# Reading a nanobody interface, one substitution at a time

The starting design is a nanobody modelled against SAMN02745716_0415, a bacterial nucleoid-associated protein. It sits along the edge of a target strand and reaches over to a neighbouring helix.

Target sequence: MKKGARQTNLGDLMKQAQRLQADVAKAQEELRVATVEASAGGGMVKAVVSGDLELRELKIDPRAIDPEDAELLAEMVMAAVNEALRGAQELANRKLGAATGGFADLLPGDLRPPGL

Starting nanobody: DVQLVESGGGLVQPGGSLRLSCAASGFTFSDYNMGWFRQAPGKEREFIGAISWDGRLKYYAVSEKGRFTISRDNSKNTLYLQMNSLRPEDTAVYYCAASDEDSVTGVDPENVDYWGQGTLVTVSS

Folding the sequences together gives this model.
């Protein structure tokens, strides 16, 4: 049985929803493996954060370690980690925004919002 | 007038190392985030990583566990890619790219202002 207009419209929406879900899943997987690295203290502290916002690595050059001034080391660590986290959040926003921004391109033209 | 010229590619054995360079001219290098991409035969161009205009932030799309390191020298207008522990899967043409987006995470093919011509890296026994 052929229900052209109704079946075509529903089938197109289902394909578009499935494609959107696949695009988002791909972006999420890429974020899990992508990393952002930031440094502070002239490179003496390095932080690596994944696109899903997990701290993966913290390297501290021994020259950054002064037992008489632990607060300075903490400031360098926070600076590096916070900058890496900010970059990782921006990455997540761009990656997920690109996946969801493709949604309008997947819609038939008459379903697209005005102004696009 | 704008040129990005990659060099340092060649044939290397598995487990070996290679350092790629990308010499830039014709624009203000220090205003640009820079990135590396690669394209294996028959595959789509793949993002490797990017480095901010001032070199303080680096972003890597592939979980290389430290095999690849991006760096830049703004005084020499040169971008680098240090590749260690190379595998046959790393065989590809490597391209440098320049983007003046605000964020290093904006180094995407759609936002790249300038592309290099590429340098071939072959990893084979």
């Amino acid at each position: 049985m052929k229900k052209g207009a109704r079946q075509t419209n529903l089938g197109d929406l289902m394909k578009q929803a499935q494609r959107l879900q696949a695009d988002v899943a791909k972006a999420q997987e890429e974020l899990r493996v992508a990393t952002v690295e930031a440094s502070a203290g002239g490179g003496m502290v390095k932080a690596v954060v994944s696109g899903d916002l997990e701290l993966r690595e913290l390297k501290i050059d021994p020259r950054a370690i002064d037992p008489e001034d632990a607060e300075l080391l903490a400031e360098m660590v926070m600076a590096a980690v916070n900058e890496a986290l900010r970059g990782a959040q921006e990455l997540a926003n761009r990656k997920l925004g690109a996946a969801t921004g493709g949604f309008a391109d997947l819609l038939p033209g008459d379903l697209r919002p005005p102004g696009l | 007038d704008v040129q990005l010229v990659e060099s340092g590619g060649g044939l290397v054995q598995p487990g070996g190392s290679l350092r790629l360079s990308c010499a830039a001219s014709g624009f203000t290098f220090s205003d640009y985030n820079m990135g590396w991409f690669r394209q294996a035969p028959g595959k789509e161009r793949e993002f490797i990583g990017a480095i901010s205009w001032d070199g303080r932030l680096k972003y890597y799309a592939v979980s290389e566990k430290g095999r690849f390191t991006i760096s830049r020298d703004n005084s020499k207008n040169t971008l680098y890619l240090q590749m260690n522990s190379l595998r046959p899967e790393d065989t590809a043409v490597y391209y440098c790219a320049a983007s003046d987006e605000d964020s290093v995470t904006g180094v995407d093919p759609e936002n790249v202002d300038y592309w290099g011509q590429g340098t071939l890296v072959t990893v084979s026994s």

Residues are numbered sequentially along each chain, not by an antibody scheme. The binder's K58, in CDR2, and Y60, in the framework, form backbone-to-backbone hydrogen bonds with target strand residues E37 and T35. Binder L57 rests on target V36 and A38, while binder Y59 lies against L91 of the target helix. From CDR3, S103 hydrogen-bonds to target E90, and T105 contacts target L91 and R94.

All the complexes here are computer models, and every binding outcome is a prediction drawn from them, not a measurement.

## Trial 1: K58R + Y59R

K58R + Y59R is predicted to weaken binding severely. In the starting design, K58 lies against target E37 and Y59 covers target L91; the variant has no reliable placement. Arginine preserves the charge at 58 but puts a charge beside a leucine at 59. That looks like the less suitable change, although this pair cannot separate them. The start remains the incumbent, the best design so far.

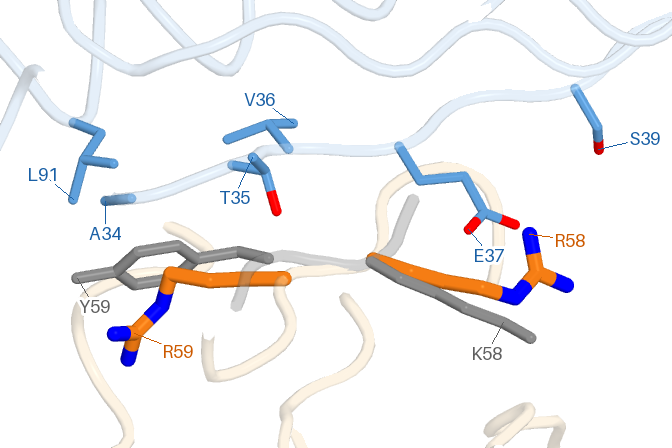
K58R + Y59R near target T35, E37 and L91, with old side chains in gray, new ones in orange and target residues in blue. Here and below, any dashes link polar atoms that lie close in one sampled model; a bond that most other predictions lack is treated as absent in the text.

## Trial 2: S103R

S103R is predicted to be harmless but brings no gain, so the incumbent stays. The serine's hydrogen bond to target E90 gives way to a salt bridge with target E83. The arginine also comes close to the target's positively charged R86, so repulsion and the lost bond may offset the new attraction.

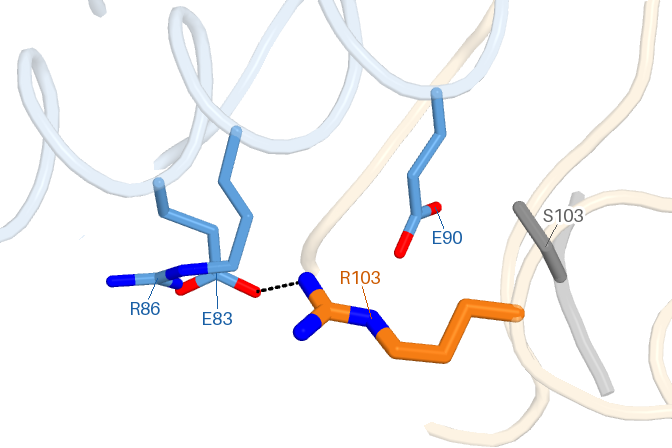
S103R with target E83, R86 and E90.

## Trial 3: T105V

With T105V, the modelled interface improves. Threonine touches target L91 and makes a backbone hydrogen bond to target R94, whereas valine nestles against both E90 and L91. The side chains have nearly the same shape, with a methyl replacing a hydroxyl, which suggests that this patch of helix prefers a nonpolar partner. T105V is carried forward.

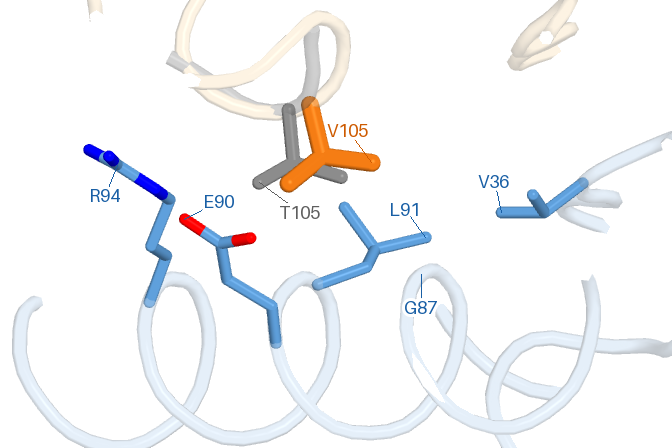
T105V beside target G87, E90, L91 and R94.

## Trial 4: S103I + V105T

S103I + V105T makes a far poorer predicted binder and is set aside. Isoleucine cannot supply the serine's hydrogen bond to target E90, and threonine undoes the preceding gain. No dependable binding arrangement emerges, so each substitution's share of the loss is unclear.

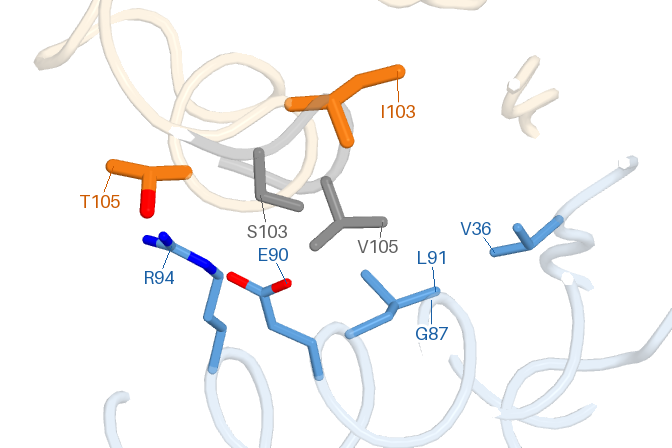
S103I + V105T, laid onto the earlier design's pose, near target E90, L91 and R94.

## Trial 5: L57R + Y59L

The modelled interface deteriorates sharply with L57R + Y59L. In the incumbent, L57 touches target A38 and E83, and Y59 meets target L91. The variant sits differently: R57 forms a salt bridge with target E75, and L59 lies against target G41, L72 and M76. Plausible contacts elsewhere need not make up for the original fit, and neither substitution is kept.

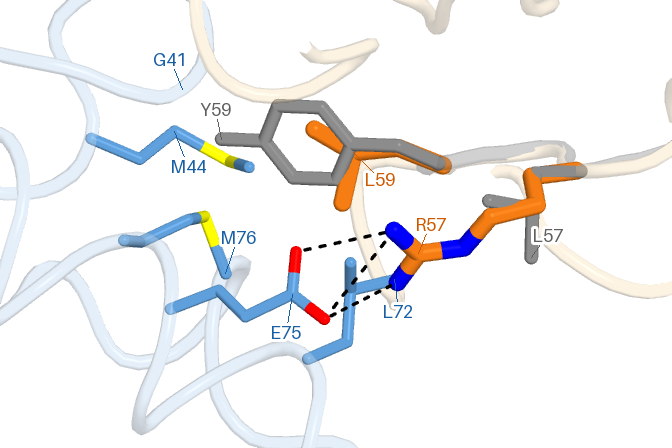
L57R + Y59L, with the old binder laid onto the new pose, near target G41, L72, E75 and M76.

## Trial 6: Y59R

On its own, Y59R is predicted to impair binding heavily. The tyrosine that rested on target L91 is gone, and the binder finds no convincing position. A charged group is probably a poor replacement for an aromatic face against leucine. This substitution alone could account for the loss in trial 1, and Y59 stays.

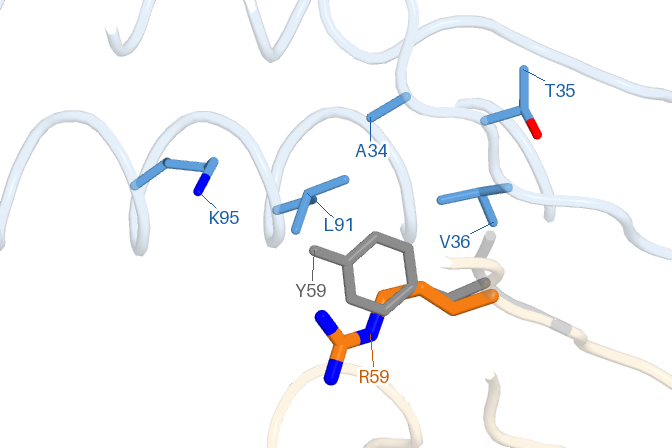
Y59R among target T35, V36, L91 and K95.

## Trial 7: K58Y + Y59M

K58Y + Y59M is predicted to be very harmful, and the incumbent stands. The pair removes a positive charge beside target E37 and swaps the ring on target L91 for a flexible chain. Either could matter, but the variant's placement is too uncertain to tell.

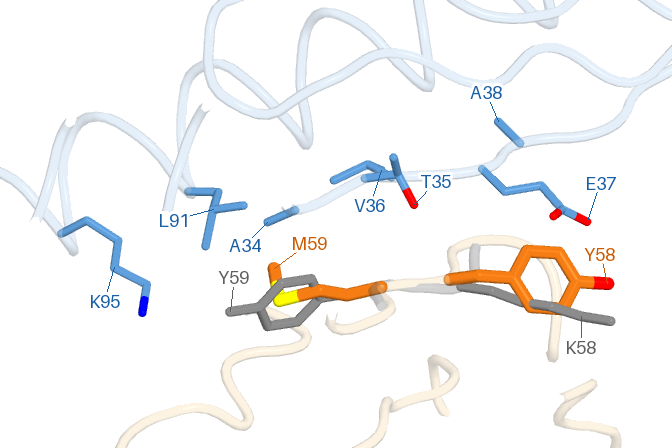
K58Y + Y59M, laid onto the earlier design's pose, near target V36, E37 and L91.

## Trial 8: G106S + P109E

G106S + P109E yields a better predicted binder, which becomes the incumbent. In CDR3, G106 only grazes target R94, while the new serine hydrogen-bonds to it. Meanwhile, binder E101 loses its salt bridge with that arginine. Position 109 has no lasting target contact as either proline or glutamate. The new hydrogen bond is a tempting explanation, but this pair alone cannot assign credit.

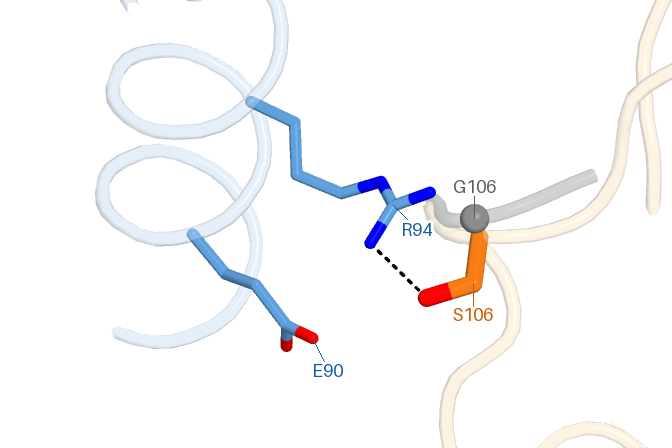
G106S beside target E90 and R94.

## Trial 9: S106A + N111D

S106A + N111D is predicted to weaken binding greatly and is dropped. Alanine lacks the hydroxyl that bonded to target R94, and aspartate adds a negative charge where N111 only brushed that residue. The complex cannot be modelled with confidence, leaving the cause unresolved.

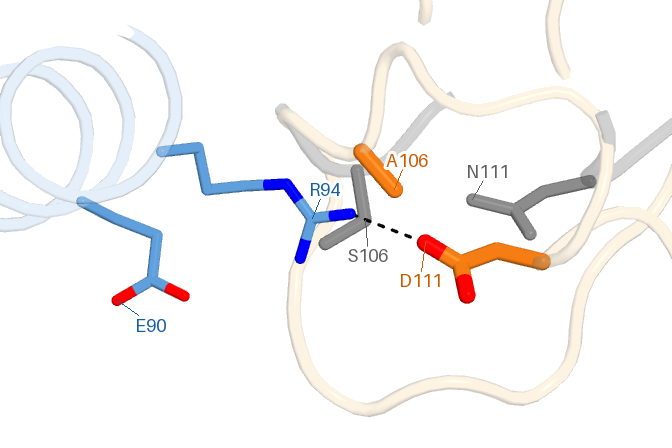
S106A + N111D with target E90 and R94.

## Trial 10: Y59N

Under Y59N, the modelled interface deteriorates badly. Where tyrosine sits against target L91, asparagine makes only glancing contact with target T35, V36 and L91. The smaller, polar side chain seems unable to cover this nonpolar surface, so tyrosine is retained.

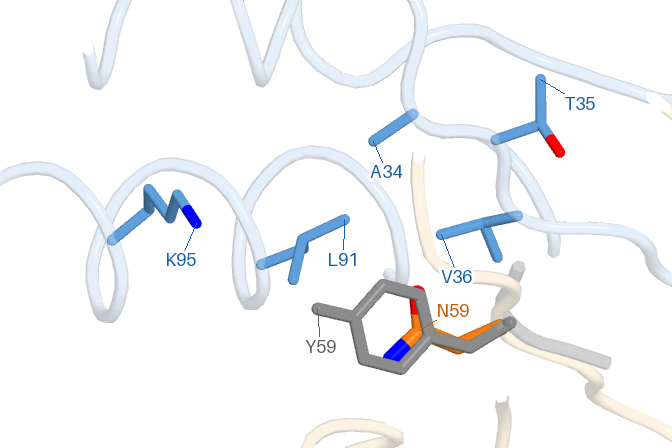
Y59N near target T35, V36 and L91.

## Trial 11: R56T + L57Y

R56T + L57Y gives a much poorer predicted binder. In the incumbent, R56 pairs its backbone with target S39, and L57 fits against target A38 and E83. The variant has no trustworthy pose. A bulky ring might crowd the strand, or threonine might disturb the pairing; neither change goes forward.

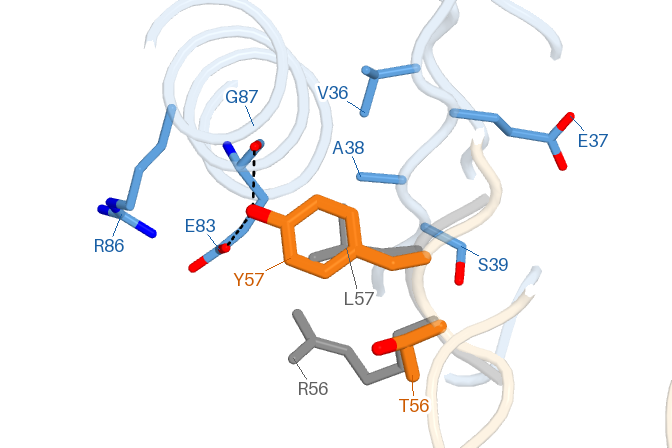
R56T + L57Y near target V36, A38, S39 and E83.

## Trial 12: S106G

S106G is predicted to strengthen binding and is kept. The restored glycine gives up the hydrogen bond to target R94 and hardly reaches it, so that bond was apparently no net asset. Glycine's backbone freedom may suit the loop better.

The new incumbent differs from the trial 3 design only by P109E and ranks above it. That points to P109E as the helpful part of trial 8, although direct contacts do not explain why.

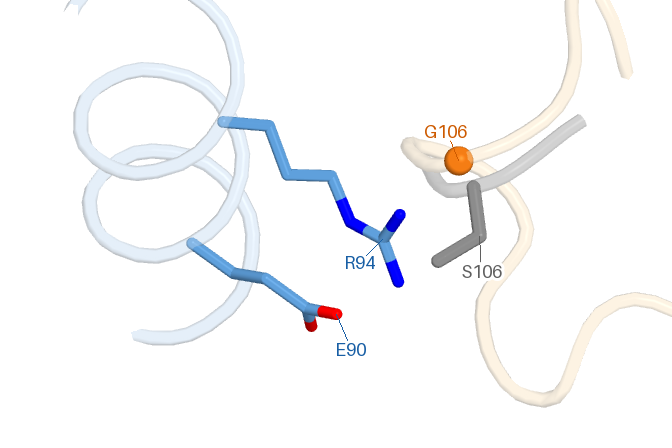
S106G beside target E90 and R94.

## Trial 13: L57I + V105T

L57I + V105T is predicted to impair binding severely, leaving the incumbent in place. Leucine touches target V36, A38 and E83, but isoleucine keeps only E83. At 105, threonine rests on target G87 and L91 and adds hydrogen bonds to E90 and R94. These do not rescue the variant. Trial 3 suggests that losing valine contributes, and reduced packing on the strand may add to the cost.

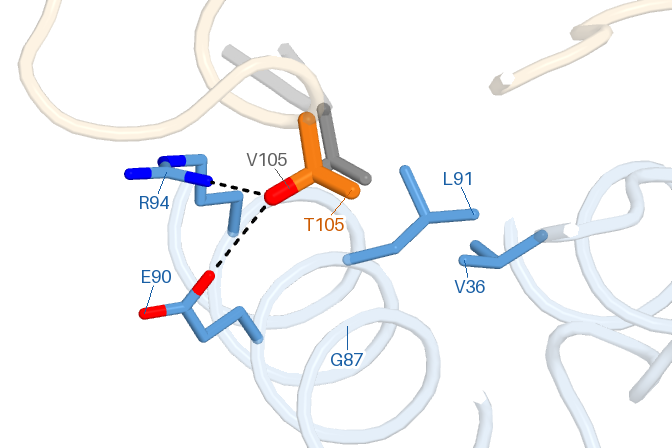
V105T among target G87, E90, L91 and R94.

## Trial 14: S103Y

S103Y is predicted to be strongly harmful, so serine stays. The small side chain that bonded to target E90 becomes a large ring, and no credible docking results. Size alone is an unlikely explanation, since arginine was tolerated in the starting design. A rigid ring may be harder to accommodate than a flexible chain.

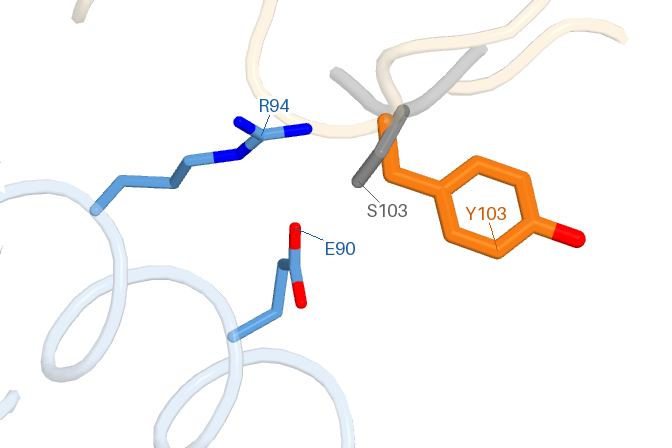
S103Y with target E90 and R94.

## Trial 15: Y59V + S103T

Y59V + S103T produces a far poorer predicted binder and is not adopted. Valine only skims target T35, V36 and L91, while threonine leans on target E90 without the serine's hydrogen bond. Binder R56 also loses its salt bridge to target E83. Poorer coverage of L91 fits the other results at 59, but either substitution may contribute.

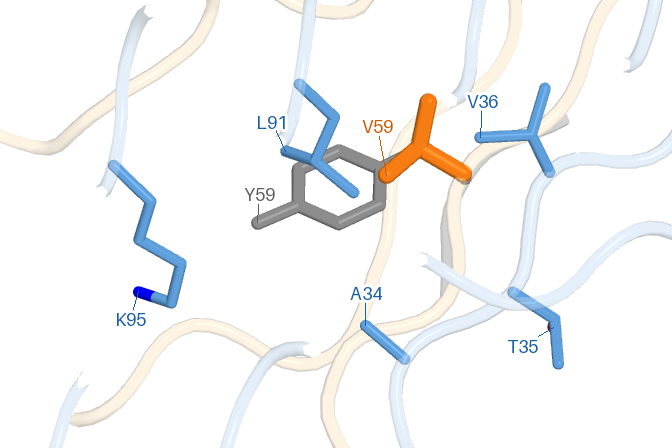
Y59V near target T35, V36 and L91.

## The best design

The overall best is the trial 12 design, which carries T105V + P109E relative to the start. It is a far better predicted binder than the starting nanobody, with moderate confidence in its modelled interface.

Final nanobody: DVQLVESGGGLVQPGGSLRLSCAASGFTFSDYNMGWFRQAPGKEREFIGAISWDGRLKYYAVSEKGRFTISRDNSKNTLYLQMNSLRPEDTAVYYCAASDEDSVVGVDEENVDYWGQGTLVTVSS

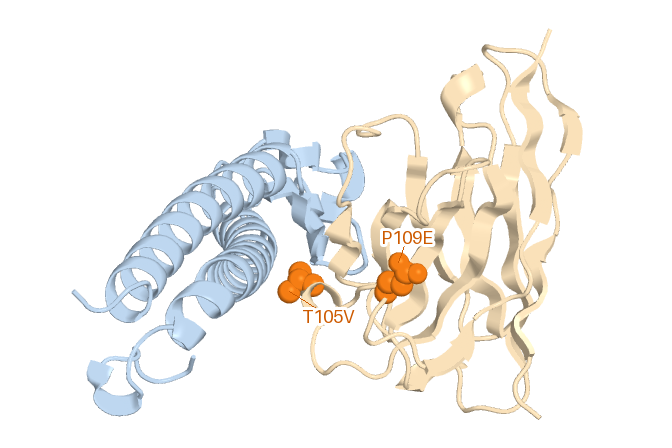
The whole final complex, with the target in pale blue, the binder in pale orange and the side chains of T105V and P109E as orange spheres.

## What this target wants

The predictions favor a binder that pairs with the target strand and presents nonpolar surface to the helix. Binder R56, K58 and Y60 bond through their backbones to target S39, E37 and T35, with R56 also bridging to target E83. Leucine at 57 fits against target V36, A38 and E83, though its replacements were only tested alongside other changes.

On the helix, the models prefer tyrosine at binder position 59 and valine at 105, both against target L91, with serine at 103 bonding to target E90. Glycine at 106 and glutamate at 109 are favored despite little direct contact.

The predictions argue against charged or small side chains at 59, a bulky ring at 103, and hydroxyl groups at 105 or 106, even where these offer extra hydrogen bonds.